The target is phosphopantetheine-binding protein.

Target sequence: MNSPWDPRFEALMRAALRLLEPDEPLLPDLPTTDYGLDSLAMVELLLGIEETYGIWIPDDVVEPGLFATPEMLWNTVAELCGSDSSSMT

Starting nanobody, numbered sequentially along the chain: EVQLVESGGGLVQPGRSLTLSCAASGFNVRYYAVGWYRQAPGKQRELVAAIVGDRIEYADSVKGRFTISRDNAKNSIYLQMNSLRPEDTALYYCAKIKNPYADWEDVSNVDYWGQGTQVTVSS

This is the structural model for those sequences.
């Protein structure tokens, strides 16, 4: 099972999901709230994403379900960056 | 591929106006900090104006005379330059800024530069 995101996104998610063990895989459909993603962690995660990818995420993009799983968040980040997450050679 | 293409430079008399345009491709200007920098002969490249979301920053030397704007539909940014002075003479660069929360005056915080458009203000 391949991760759909780059290592920088992986690191950001793991920092926000304090209940995810280091050797536990970050699954695309992982229920983030079960792994400790609360409101403060969501804000910190968004800021980390903006700094890492150099983007500014408008309020109308931040929907309640944005953080439900890692793949939902990544799909939005990738769209805002204007790049395909599965790049072609 | 990120590209930034400036246009609208030229020779103008002091006190006149000029509008610079920058067409961006390879990224959406709506989601990034973008701006204008300039380099006069023998000087360091310096911030003129930059924008992200609702936040705008101007260099002190251009406040009240220059206005930056963004057109998301055309994926472009503009610099309206009024009351031009000889000291505004420089090569003007469109830029995509790396980190919207770092110092925009720091040129190491620029990710991509355009090729520049020359503005010359002289009688």
């Amino acid at each position: 099972m391949n991760s759909p995101w780059d290592p920088r996104f992986e690191a950001l998610m793991r920092a926000a999901l304090r209940l995810l063990e280091p050797d536990e895989p970050l699954l695309p459909d992982l229920p983030t709230t079960d792994y400790g993603l609360d409101s403060l962690a969501m804000v910190e995660l968004l800021l980390g994403i903006e700094e890492t990818y150099g983007i500014w995420i408008p309020d109308d993009v931040v929907e309640p379900g944005l953080f439900a799983t890692p793949e939902m968040l990544w799909n939005t980040v990738a769209e805002l960056c204007g790049s395909d997450s599965s790049s072609m050679t | 591929e990120v590209q930034l293409v400036e246009s609208g430079g030229g020779l103008v008399q002091p006190g006149r106006s000029l509008t610079l345009s920058c067409a961006a491709s390879g990224f959406n200007v709506r989601y990034y900090a973008v701006g204008w920098y300039r380099q006069a002969p023998g000087k360091q490249r310096e911030l003129v104006a930059a924008i992200v979301g609702d936040r705008i920053e101007y260099a002190d030397s251009v406040k009240g005379r220059f206005t930056i704007s963004r057109d998301n539909a055309k994926n472009s940014i503009y610099l309206q330059m009024n009351s031009l002075r000889p000291e505004d003479t420089a090569l003007y660069y469109c830029a995509k800024i790396k980190n919207p929360y770092a110092d925009w005056e720091d040129v190491s915080n620029v990710d991509y530069w355009g090729q520049g458009t020359q503005v010359t203000v002289s009688s």

All structures and binding outcomes here are computational predictions, and none has been measured.

## Variant 1: R30V and Y31I

In the binder's CDR1, R30 contacts target P58 and forms a salt bridge with D60. Binder Y31 rests against target P58 and L80 and shares a backbone hydrogen bond with W56. Given R30V and Y31I, the binder is predicted to bind far worse. No reliable pose emerges, so neither substitution can be singled out.

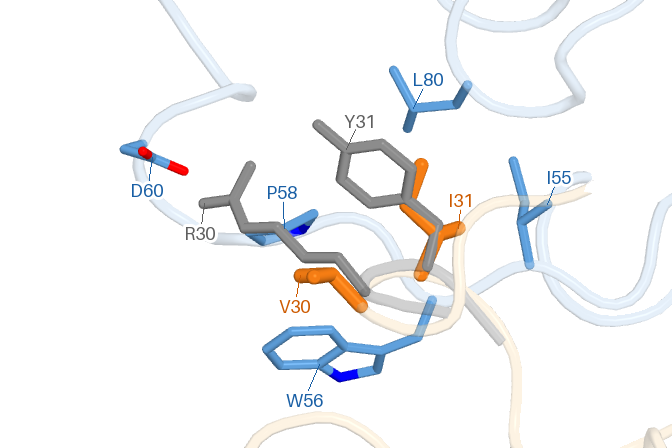
R30V and Y31I overlaid on the baseline pose near target W56, P58, D60 and L80, with old side chains gray, new ones orange and target residues blue. Throughout, dashed lines are the polar contacts of just the one model drawn; the discussion ignores those that don't recur across predictions.

## Variant 2: P100Q

Binder P100, in CDR3, lies against target G54. Where P100Q is made, predicted affinity climbs sharply, and this becomes the baseline. Q100 hydrogen-bonds to target E50, while binder N99 gains contact with target G54 and a hydrogen bond to the E51 backbone. Glutamine supplies donors that proline lacks and may let the loop settle. The gain comes despite binder R30 losing its salt bridge.

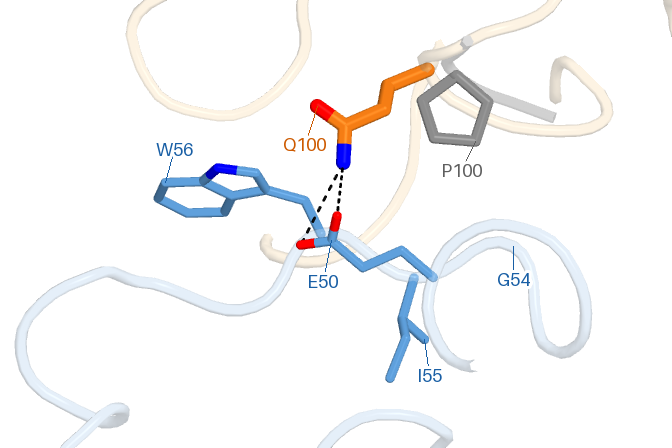
P100Q near target E50, G54 and W56.

## Variant 3: G26Q and N99R

Binder G26 grazes target M88, and binder N99 lies against target E51 and G54. The model predicts severely impaired binding for G26Q with N99R. Q26 finds no stable partner. R99 forms a salt bridge with E51 but gives up the backbone hydrogen bond and G54 contact, suggesting that charge pairing cannot replace a close fit, though its effect is not isolated.

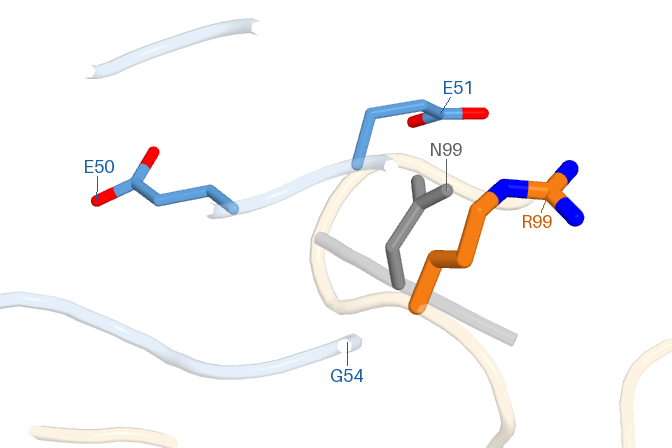
N99R near target E50, E51 and G54.

## Variant 4: N99F and Y101L

Binder N99 bonds to the target's E51 backbone, while binder Y101 covers target L47, E50 and E51 and hydrogen-bonds to E50. With N99F and Y101L engineered in, the binder is expected to be a much looser partner. Its placement is uncertain, but both substitutions remove hydrogen-bonding groups facing an acidic helix.

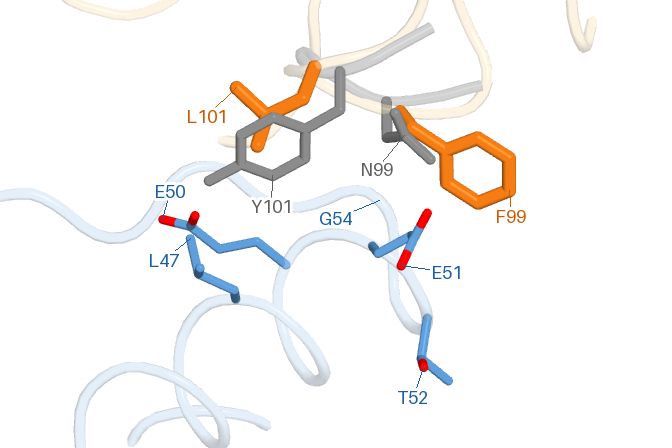
N99F and Y101L overlaid on the baseline pose near target L47, E50, E51 and G54.

## Variant 5: V34M and Q100P

Binder V34 has no consistent target contact, and Q100 bonds to target E50. If the binder receives V34M and Q100P, it is expected to bind far worse. Proline returns to target G54 and binder R30 regains its salt bridge, but the hydrogen bonds from positions 99 and 100 disappear. This mirrors variant 2, so proline probably explains the loss.

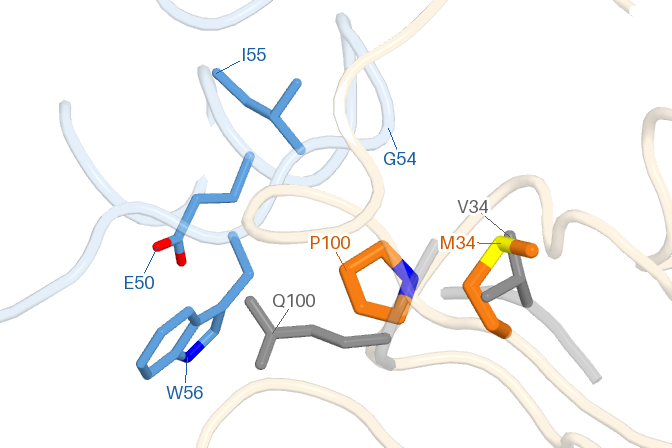
V34M and Q100P, shown with target E50, G54 and W56.

## Variant 6: G53R

Binder G53, in CDR2, only brushes target W56. With G53R, modelled affinity falls steeply. There is no dependable pose to explain why, although a long, charged side chain may not fit where glycine sits.

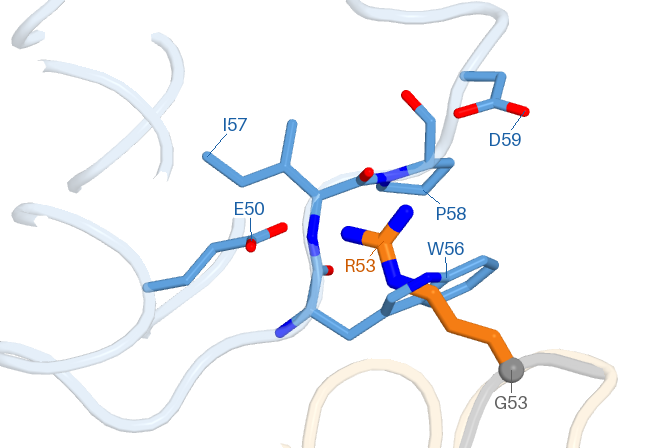
G53R overlaid on the baseline pose near target W56, P58 and D59.

## Variant 7: Y31T

Binder Y31 spans target P58 and L80. The prediction for Y31T is greatly impaired binding. Threonine keeps the backbone bond to target W56, still touches L80 and adds a hydrogen bond to its backbone, but loses P58. A broad ring apparently suits this nonpolar patch better than an extra polar contact does.

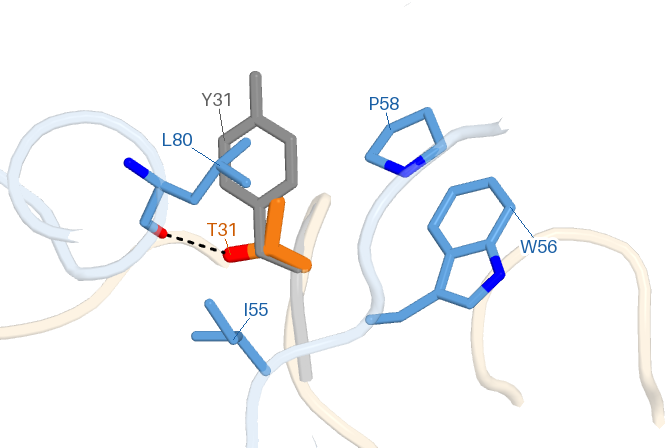
Y31T near target W56, P58 and L80.

## Variant 8: Y31R and Y101F

Binder Y31 covers target P58 and L80, and binder Y101 hydrogen-bonds to target E50. With Y31R and Y101F built in, the target is predicted to find the binder a far looser partner. No trustworthy pose results. Placing charge on a nonpolar patch, removing the Y101 hydroxyl, or both could be responsible.

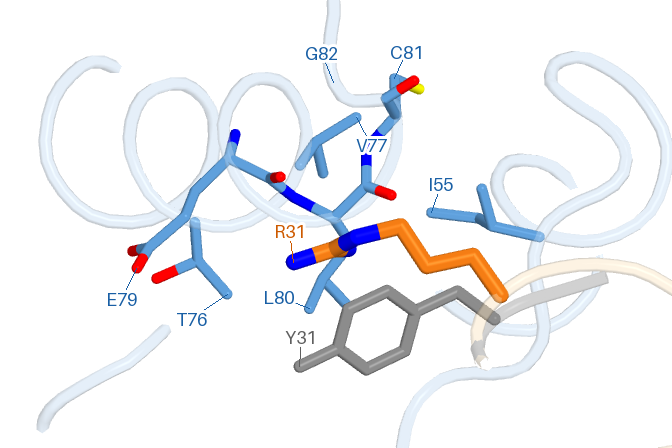
Y31R overlaid on the baseline pose near target I55, E79 and L80.

## Variant 9: N99S

Binder N99 touches target G54 and bonds to the E51 backbone. Given N99S, the binder is predicted to bind worse. Serine scarcely reaches E51, and a new contact between binder Q100 and target W56 does not compensate. Serine is polar but seems too short to replace the amide.

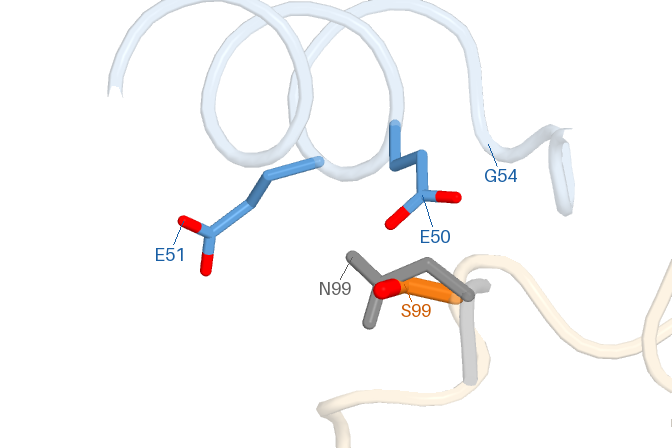
N99S near target E50, E51 and G54.

## Variant 10: Y32F

Binder Y32 sits against target G54 and I55 and hydrogen-bonds to the C81 backbone. Where Y32F is made, computed affinity rises, and the substitution joins the baseline. Phenylalanine retains G54 and I55 and trades the hydrogen bond for packing against C81. This site probably prefers a plain ring because burying a hydroxyl means stripping away its water.

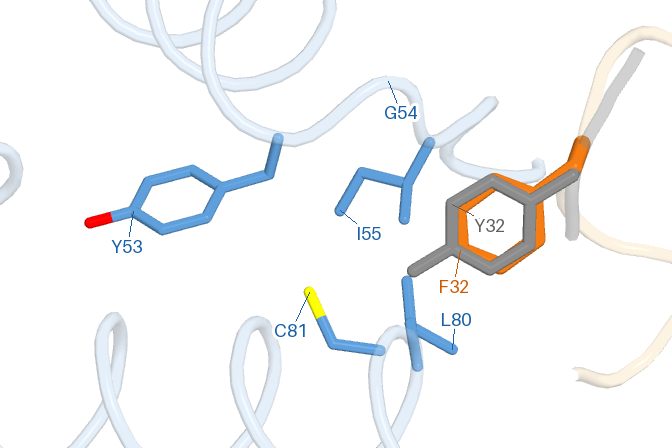
Y32F near target G54, I55 and C81.

## Variant 11: Y31I and F32Y

Binder Y31 lies on target P58 and L80, and F32 on target G54, I55 and C81. For Y31I with F32Y, the model predicts strongly impaired binding. Isoleucine keeps its predecessor's partners and adds I55, while Y32 loses the C81 packing. Undoing Y32F probably contributes; the contacts reveal no clear cost for isoleucine.

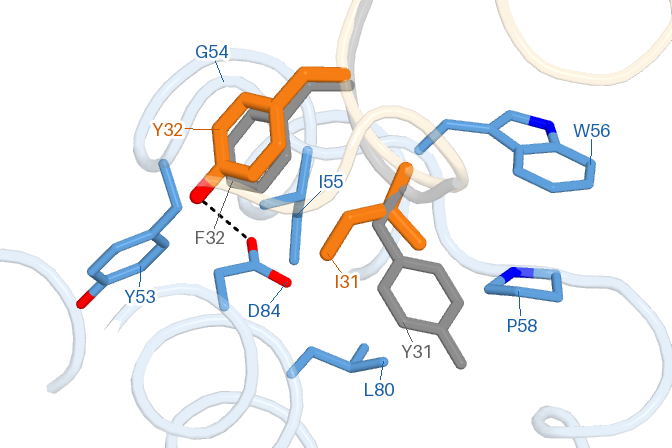
Y31I and F32Y near target G54, I55, P58 and L80.

## Variant 12: Y101R

Binder Y101 lies along target L47, E50 and E51. Engineering in Y101R is expected to make a much looser partner. Arginine forms a salt bridge with E50 and bonds to the L47 backbone, but the ring's packing vanishes and binder N99 loses its hold on target E51. Shape appears to outweigh complementary charge here.

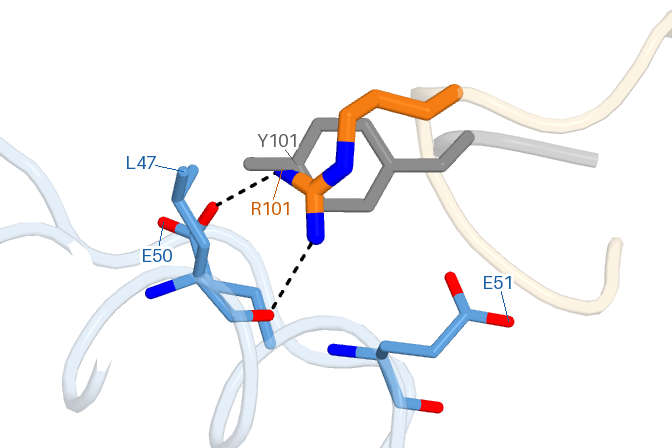
Y101R near target L47, E50 and E51.

## Variant 13: Y101A

Binder Y101 offers the same target helix both a ring and a hydroxyl. If given Y101A, the binder is predicted to bind far worse. It cannot be placed reliably, and a methyl group presumably replaces neither the packing nor the hydrogen bond.

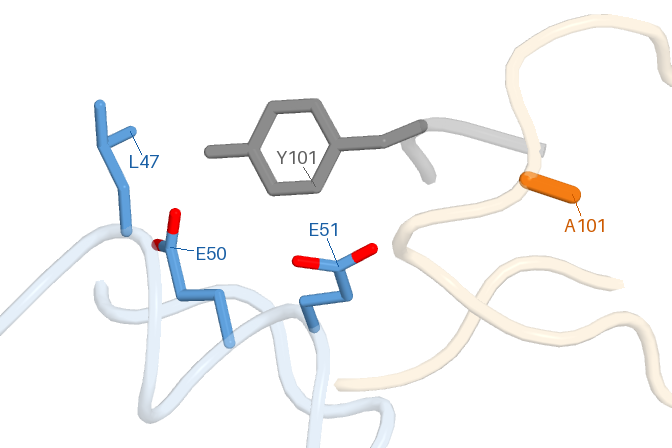
Y101A overlaid on the baseline pose near target L47, E50 and E51.

## Variant 14: N28Q and A102V

Neither N28 nor A102 of the binder touches the target consistently. Where N28Q and A102V are made, predicted affinity climbs, and both enter the baseline. Q28 hydrogen-bonds to the backbone of target E79, while V102 has no lasting contact. Glutamine's extra reach is a plausible cause, but valine could help indirectly by shaping CDR3.

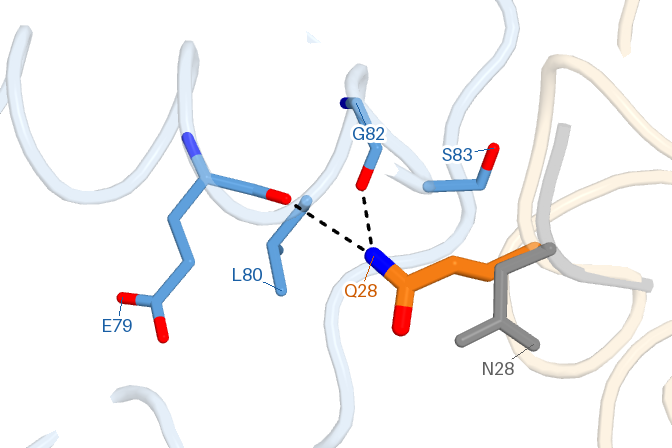
N28Q near target E79, L80 and G82.

## Variant 15: G26V

Binder G26 has no regular partner in this baseline. The model predicts essentially unaltered binding for G26V, and glycine stays. Valine touches target D84 and makes a backbone hydrogen bond with S83. These residues lie in the target's possibly flexible tail, where added contacts may be worth little.

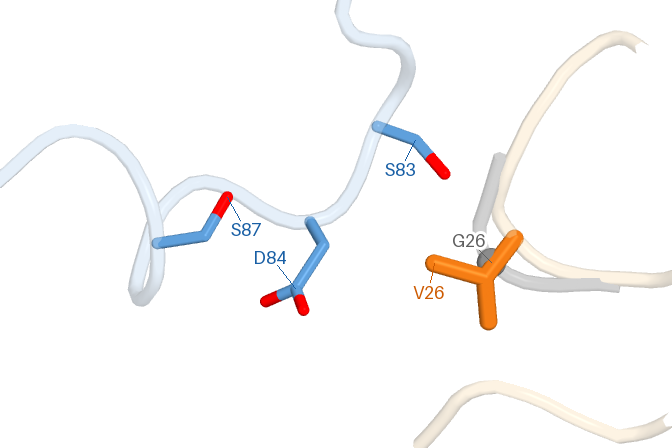
G26V near target S83, D84 and S87.

## Variant 16: Q28N and Q100P

Binder Q28 and Q100 bond to target E79 and E50, respectively. With Q28N and Q100P introduced, the binder is modelled as a far looser partner. The pose shifts, both bonds disappear, and binder N99 loses target E51 and G54. Proline again seems to unsettle its neighbour, though Q28N may share the cost.

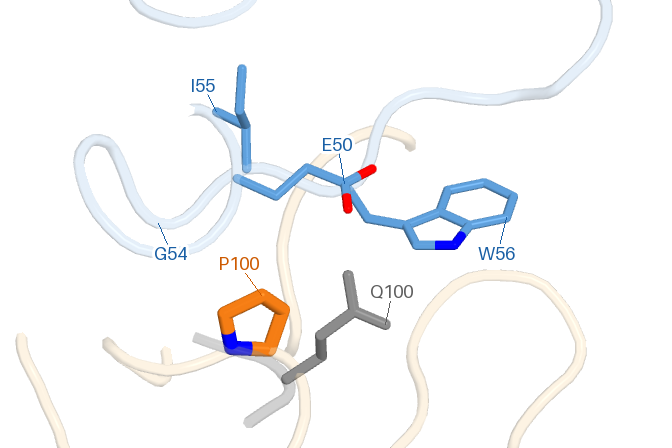
Q100P near target E50, G54 and W56.

## Variant 17: G26N and F27N

Binder G26 lacks a stable contact, and F27 just skims target C81. Given G26N and F27N, the binder is expected to bind worse. Neither asparagine engages the target steadily, and binder N99 loses target G54. The contacts explain little, but F27 often supports the CDR1 fold in nanobodies, so the effect may be indirect.

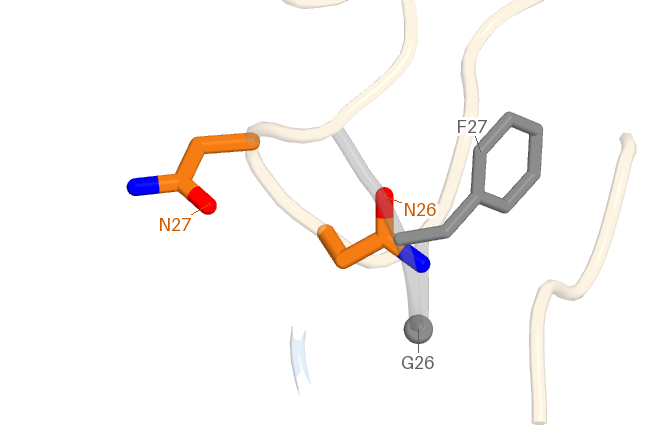
G26N and F27N, with the baseline binder overlaid on the variant's pose.

## What the target favors

The best design is variant 14, which carries N28Q, Y32F, P100Q and A102V. Its interface is modelled with confidence, and it is predicted to bind far better than the starting nanobody.

Final sequence: EVQLVESGGGLVQPGRSLTLSCAASGFQVRYFAVGWYRQAPGKQRELVAAIVGDRIEYADSVKGRFTISRDNAKNSIYLQMNSLRPEDTALYYCAKIKNQYVDWEDVSNVDYWGQGTQVTVSS

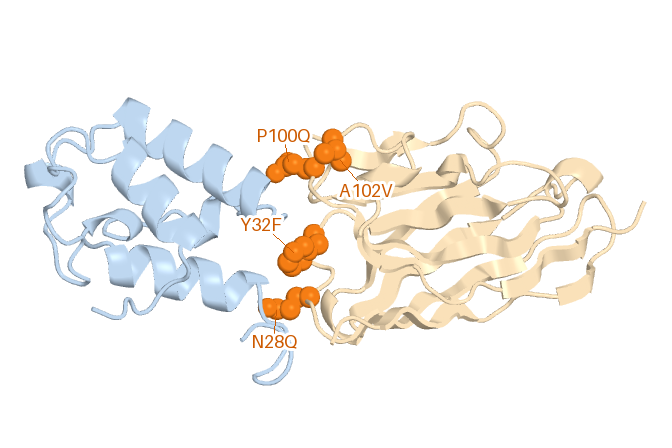
The final complex, with the target pale blue, the binder pale orange and side chains that differ from the start as orange spheres.

In CDR1, the predictions favor aromatic packing: tyrosine at 31 over target P58 and L80, its backbone paired with W56, and phenylalanine at 32 against target G54, I55 and C81. Glutamine at 28 reaches the target's E79 backbone, though its benefit appears only alongside binder V102. Binder V52, never varied, rests on target W56. Binder R30 pairs with target D60, a bridge that seems dispensable.

In CDR3, they favor neutral hydrogen-bond donors against the target's acidic helix: asparagine at 99 for the E51 backbone, glutamine at 100 for E50, and tyrosine at 101 to cover both glutamates and bond to E50.

They disfavor proline at binder position 100, smaller side chains at 31, 99 or 101, and arginine at 53, 101 and probably 99. Against this target, a new salt bridge or hydrogen bond is not expected to repay the loss of a well-fitted ring.